Researcher: Which surface of the target does the binder cover? The target is a DUF3887 domain-containing protein from Acinetobacter sp. ANC 3832, and the binder is a nanobody, each numbered sequentially along its chain.

Target: MPLSACEKIKDTILNKLEAQIPESSTAQNEKAEQLYHAVIQRDIGNIHTLVGPNIRVELDQKPDVLKAVFEILPNYEAKNPSIVMTMKAIEPPLGKVTKIGYKYDYPNQPILFSVVYKGHDGGDEIVGFWVQPL

Starting binder: QVQLVESGGGLVQPGGSLRLSCAASGFTFSDYIMNWYRQVPGQGLEWVTSIDTKGNTLYADSVKGRFTVSRDNPKSTVSLQMNSLKPEDTGVYYCMARLSAFFGIAHWGQGTQVTVSS

A model of the two together, with the target as the first chain:
Amino acid sequence: MPLSACEKIKDTILNKLEAQIPESSTAQNEKAEQLYHAVIQRDIGNIHTLVGPNIRVELDQKPDVLKAVFEILPNYEAKNPSIVMTMKAIEPPLGKVTKIGYKYDYPNQPILFSVVYKGHDGGDEIVGFWVQPL
Amino acid sequence: QVQLVESGGGLVQPGGSLRLSCAASGFTFSDYIMNWYRQVPGQGLEWVTSIDTKGNTLYADSVKGRFTVSRDNPKSTVSLQMNSLKPEDTGVYYCMARLSAFFGIAHWGQGTQVTVSS
């Protein structure tokens, strides 16, 4: 049975109240920075410590995907990323997630580094991360 | 060069139907999980549906029973059949391709507008 109109109205009101708070938390942004640095340093061990168990399993199973990420992200730092996207969603199998897109302005190729956090409450448990050349 | 190009959007009356298409190039389409998202006016992006490499599908509760996602690997396309459209389905619909479940490379299309209005 689909969600009732009352449930959708309640979800809409909750999202608007949450939009009056900063869309990302300080903890989220700090952990995203730590993960970004681990990726540009190719520090696989630190990547494992920073991400949730769902990602750790997939990192172990799909090393070629991580190699592809390393080929897209340079091994040097771009300064002062900007947040260009935030989204609160409910996505199986993860449930409630917050997605934040961090744009890193490399001279020849801007990169979107997206981090997915568990929940809608500003928590910093990383349950996904993605790179996209822009 | 990777490209995802959405098409098939337009203006439709409530209760009507539309079929969106997403044409992919520049990557091995059959290896990617394909996704549809929509951006509803005044709200953020909403996940709509996913179809994995084996053809398994998942849908948001708000579209279950009304929308059907399908893929055609030889033609490198993913399609979204939208039936019984409602005004709340109005938005910009984006195709997104990802190589794995939780991390890696993702590609987003430019979007196609769907407007459901009398």

Modeller: It covers a strand and the helices beside it. The binder's CDR3 loop pairs backbone to backbone with target F129 and V131, and its side chains reach helical residues including I55, E58, V65 and I72. Binder framework residues Y37, L45 and W47 cover a second patch around target M87, E91 and P92. All structures, and all verdicts on whether binding rises, falls or holds, are computed rather than measured. Each design is compared with the template, the best design so far.

Researcher: I'm thinking about R98->K/L99->Q/F102->Y/I105->V for the binder. Worth it?

Modeller: Probably, yes. A gain in binding is predicted, and this becomes the template. K98 still lies against target W130, and V105 against A68 and I72. Q99 settles onto target V65, which leucine only grazed. Y102 keeps its backbone hydrogen bonds and trades target P93 for I55 and E58, while binder S100 gains a hydrogen bond to E58. Slightly more polar side chains may suit this partly charged surface, but no single mutation can take the credit.

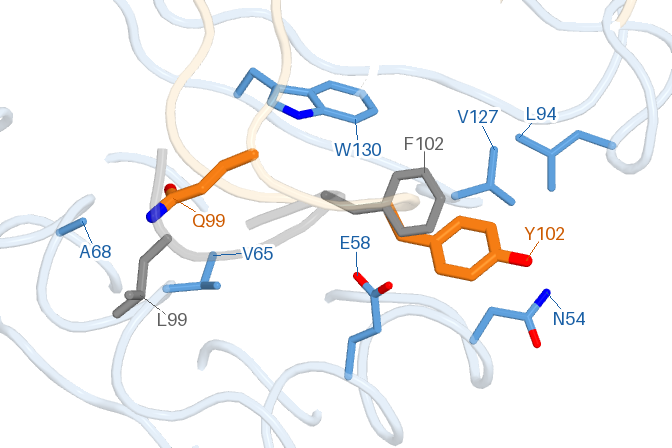
F102->Y and L99->Q near target N54, E58, V65 and L94, with old side chains gray, new ones orange and target residues blue. The close-ups each come from a single predicted structure, whose polar contacts are dashed; the text follows the consensus of the predictions, so the two can differ.

Researcher: If F103->Y/G104->R were made, would you call the result a stronger or weaker binder?

Modeller: Much weaker, by prediction, with no reliable placement on the target. In the template, F103 sits among target I55, L59, V65, L66 and F129, and G104 pairs with the strand. A hydroxyl in that greasy pocket or a long charged side chain at the pairing could be responsible.

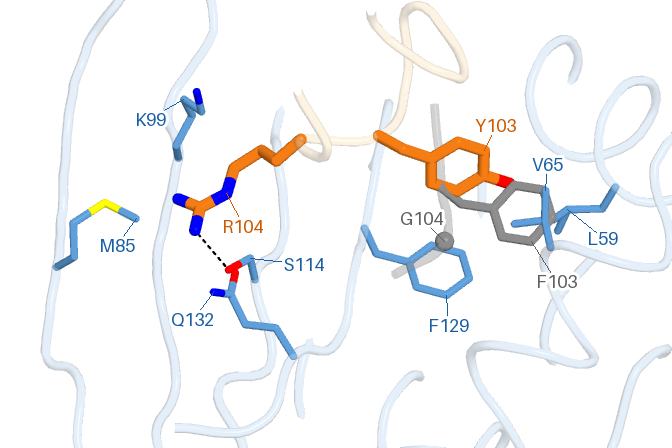
F103->Y and G104->R near target L59, V65, S114 and F129.

Researcher: In the model, does L58->M/S100->F/Y102->L/A106->K tighten or loosen the complex?

Modeller: It loosens the modelled complex. F100 touches target V65 but cannot make serine's hydrogen bond to E58. L102 keeps tyrosine's contacts, K106 adds target Q132, and M58 loses a faint touch on P92. The binder also shifts, costing its Y37 and W47 some hold on the second patch. The new contacts apparently don't repay those losses.

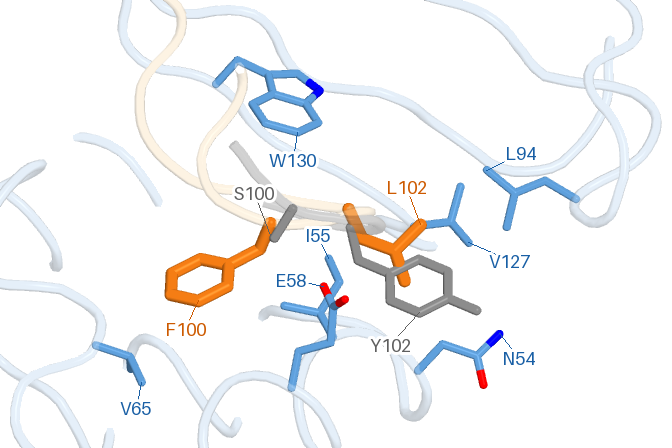
Y102->L and S100->F near target N54, I55, E58 and V65.

Researcher: Is the F103->L/V105->L variant a poorer binder than the template?

Modeller: No, it is predicted to be about equivalent, so the template stays. L103 touches the same pocket residues as phenylalanine, suggesting that the ring is dispensable. L105 adds target V69, while binder Y102 loses I55.

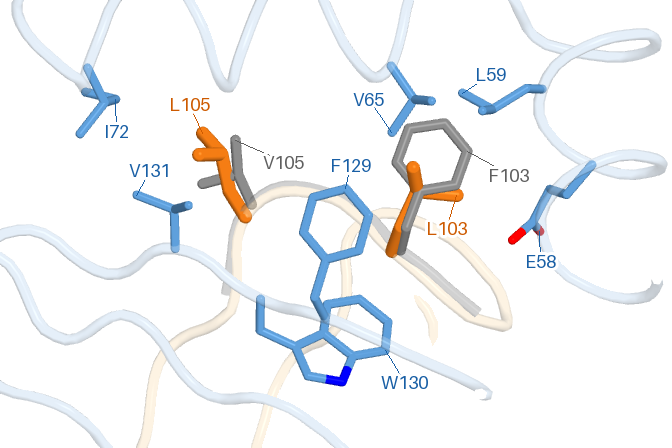
F103->L and V105->L near target L59, V65, I72 and F129.

Researcher: Does Q99->V/Y102->M give the target a stronger partner?

Modeller: No, a weaker one is expected. V99 touches target V65 as glutamine did. M102 keeps the backbone bonds and exchanges target L94 for V127. Flexible methionine may fit less well than a flat ring, but such similar contacts don't really explain the drop.

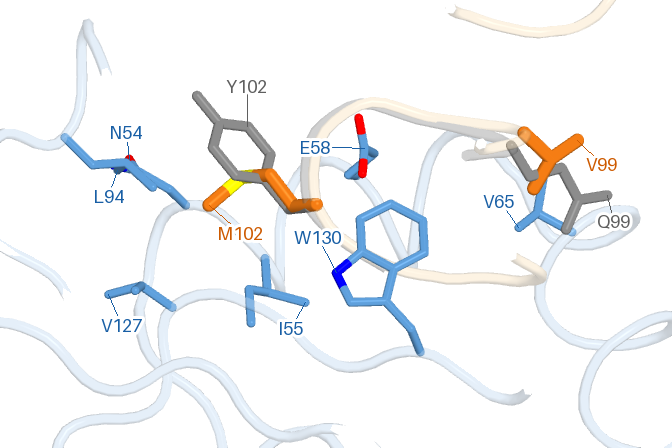
Y102->M and Q99->V near target I55, V65, L94 and V127.

Researcher: Would K98->Y/G104->R be worth making?

Modeller: Probably not; binding is predicted to fall sharply, and no convincing complex forms. The mutations replace the lysine lying against target W130 and the glycine paired with F129 and V131. G104->R has now appeared in two such designs with different companions, which casts suspicion on it.

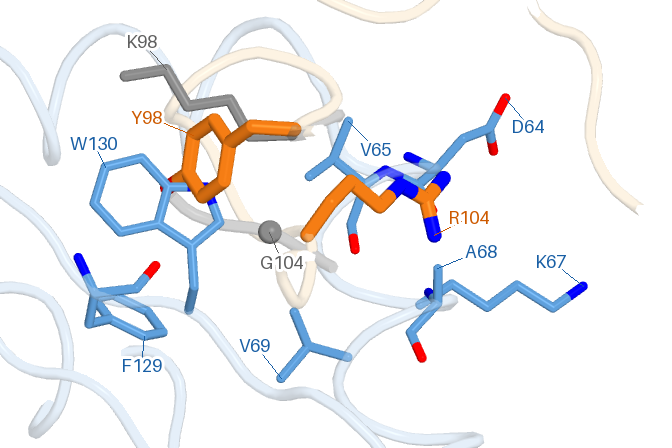
G104->R and K98->Y, laid onto the template's pose, near target V65, A68, F129 and W130.

Researcher: With F103->N/G104->F, is the binder stronger or weaker?

Modeller: Far weaker in the prediction. N103 leaves the hydrophobic pocket for target W130, and F104 takes over much of that pocket while keeping its strand bonds. Meanwhile binder K98 loses W130, Q99 loses V65, and A101 loses its bond to E58. A side chain can fit at 104, then, but seemingly at the price of rearranging the loop.

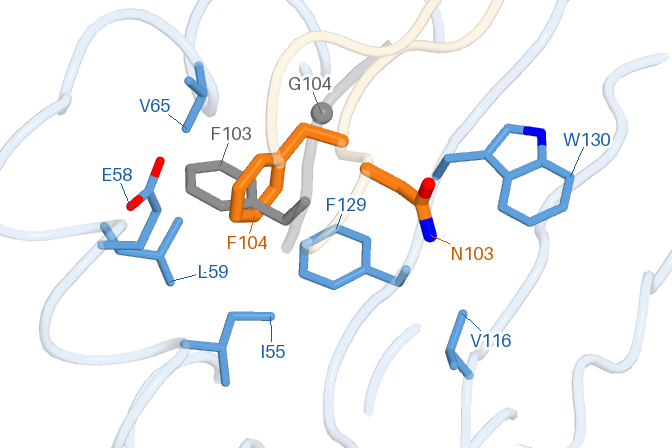
G104->F and F103->N near target I55, L59, F129 and W130.

Researcher: Does F103->M/G104->P tighten or loosen the complex?

Modeller: It loosens the computed complex greatly, leaving no trustworthy pose. Methionine could plausibly occupy phenylalanine's pocket. Proline is the likelier cause, since it lacks the backbone amide hydrogen that glycine offers the target strand.

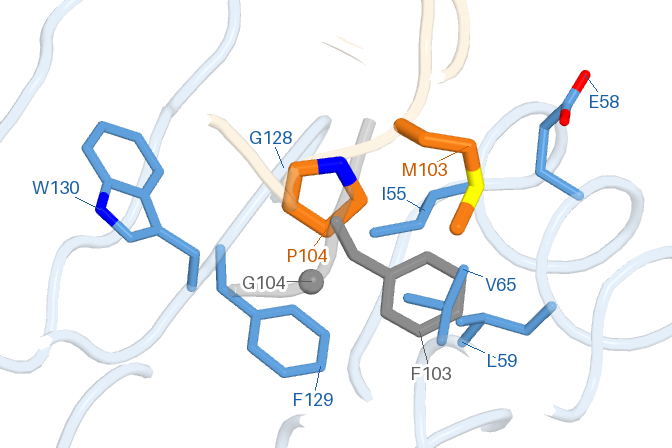
F103->M and G104->P near target I55, L59, F129 and W130.

Researcher: Is F103->A/A106->Q a poorer binder than the template?

Modeller: No, it is predicted to be better, and both mutations carry forward. A103 gives up most of the pocket, keeping target F129 and gaining a backbone hydrogen bond to E58, which binder S100 now also rests against. Q106 retains alanine's contacts with target W130 and V131, and its longer polar side chain reaches S114 for a hydrogen bond. Filling the pocket appears unnecessary, though either mutation could be driving the gain.

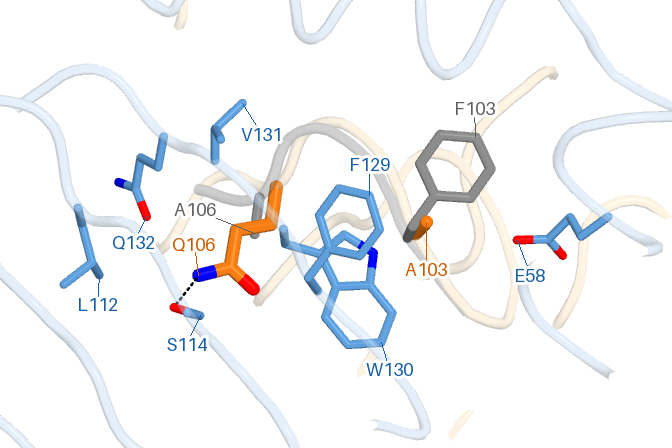
F103->A and A106->Q near target E58, S114, F129 and W130.

Researcher: Could G104->E/Q106->T give the target a stronger partner?

Modeller: No, a far weaker one is predicted, without a dependable binding position. Glutamate puts bulk and charge where glycine meets the target strand, and threonine is probably too short to reach target S114 as glutamine does.

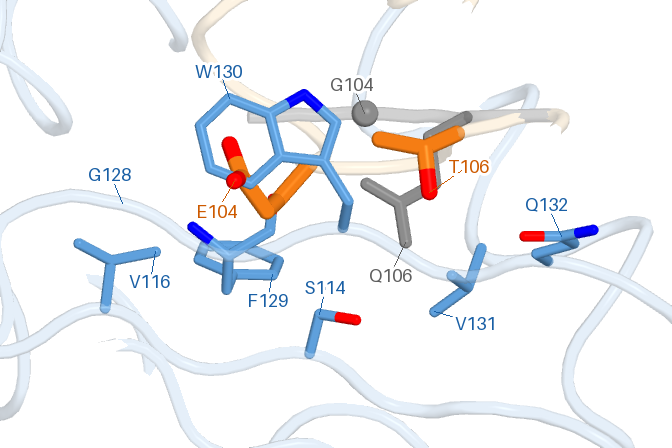
G104->E and Q106->T, laid onto the template's pose, near target S114, F129, W130 and V131.

Researcher: What about L58->I/G104->T/V105->A/Q106->L? Worth it?

Modeller: Probably not; a large loss is predicted, and the binder finds no settled place. L58 rests on target P92 in the template. Within CDR3, threonine may crowd the strand pairing, alanine offers less to target A68 and I72, and leucine's side chain cannot hydrogen-bond to S114. These effects can't be separated.

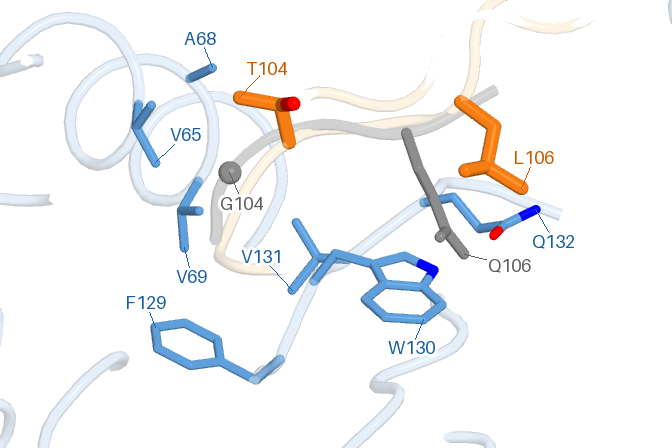
G104->T and Q106->L near target V65, F129, W130 and V131.

Researcher: Would you call K98->R/A101->L/Y102->N/G104->R stronger or weaker?

Modeller: Much weaker, as modelled, again with no credible complex. Arginine at 98 was compatible with target W130 in the starting design. L101 adds bulk where the backbone bonds to target E58, and N102 removes the ring lying on I55, P93 and L94. The recurring G104->R remains the main suspect.

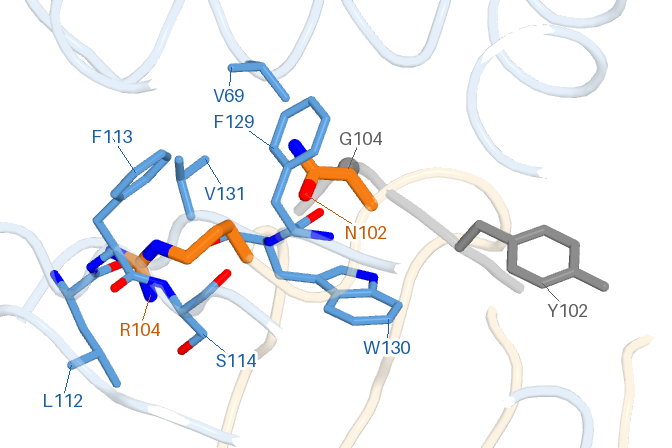
Y102->N and G104->R, laid onto the template's pose, near target V69, S114, F129 and W130.

Researcher: Does S100->R/V105->P tighten or loosen the complex?

Modeller: It is predicted to loosen it greatly, and the pose becomes uncertain. Arginine might have paired with target E58, but it is much larger than the serine bonded there. Proline replaces the valine against target A68 and I72, and may distort the backbone between strand-pairing G104 and Q106.

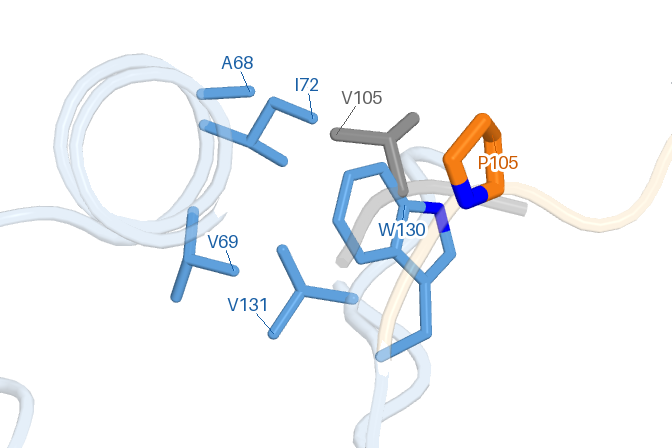
V105->P near target A68, V69, I72 and V131.

Researcher: Is the D31->S/L58->P variant a poorer binder?

Modeller: No, the prediction makes it a better one, and it becomes the template. Position 31 in CDR1 has no lasting target contact before or after, and P58 in CDR2 rests on target P92 just as leucine did. The new hydrogen bonds arise in CDR3: S100 reaches target K62, and the backbones of S100 and A103 bond to W130. The effect may be indirect, since the mutated residues' own contacts don't explain it.

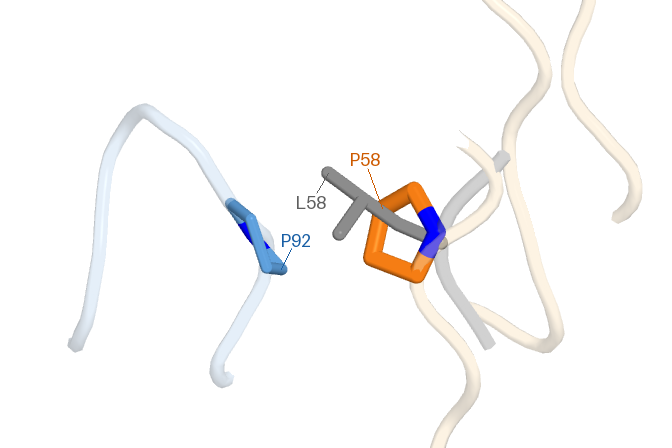
L58->P beside target P92.

Researcher: Does K54->D/S100->G/A101->Y/Y102->L give the target a stronger partner?

Modeller: No, a much weaker one is expected. G100 loses serine's hydrogen bonds to target E58, K62 and W130. L102 keeps its backbone bonds but no longer packs against E58 or P93. Y101 merely retains alanine's backbone bond, and binder position 54 stays clear of the target. The binder shifts, and its Y37 loses hydrogen bonds to target E91 and K99. Losing polar anchors in both patches plausibly accounts for the fall.

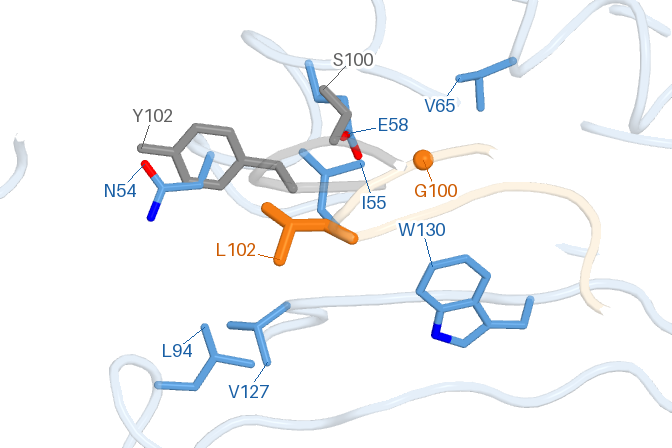
Y102->L and S100->G near target N54, I55, E58 and W130.

Researcher: Which design comes out best overall?

Modeller: The one carrying D31->S/L58->P/R98->K/L99->Q/F102->Y/F103->A/I105->V/A106->Q. It is predicted to bind far better than the start, with a confidently modelled interface.

Final binder: QVQLVESGGGLVQPGGSLRLSCAASGFTFSSYIMNWYRQVPGQGLEWVTSIDTKGNTPYADSVKGRFTVSRDNPKSTVSLQMNSLKPEDTGVYYCMAKQSAYAGVQHWGQGTQVTVSS

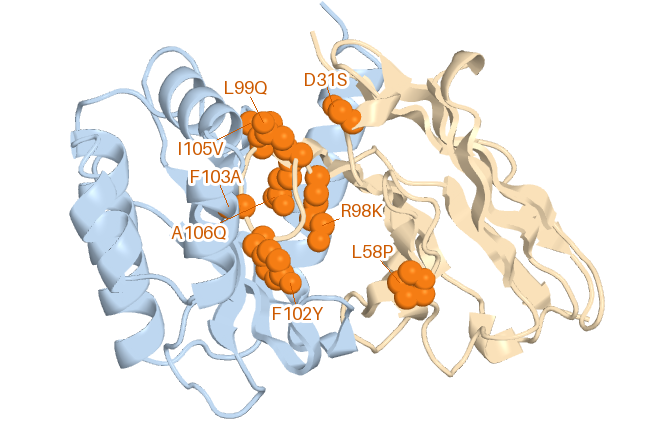
The whole final complex, with the target pale blue, the binder pale orange and side chains that differ from the start as orange spheres.

Researcher: So what does this target want from a binder?

Modeller: The predictions favor a CDR3 that pairs with target F129 and V131 through the backbones of binder 102, 104 and 106. Keep glycine at 104 and avoid proline there or at 105: every design with such a change fared far worse, although each carried other mutations too.

Around that pairing, they favor small, polar serine at 100 for target E58 and K62, and an aromatic ring at 102 for I55, P93 and L94. Position 103 can be as small as alanine. Valine or leucine at 105 suits target A68 and I72, and glutamine at 106 reaches S114. Designs that replaced S100 or removed the ring at 102 all lost predicted binding, again alongside other changes.

On the second patch, they favor keeping binder Y37, L45 and W47 against target M87, E91 and P92, with P58 also on P92. In the final model, binder K98 links the two patches, lying on target W130 and forming a salt bridge with E91. Avoid loop changes that gain a local contact while pulling the framework off that patch.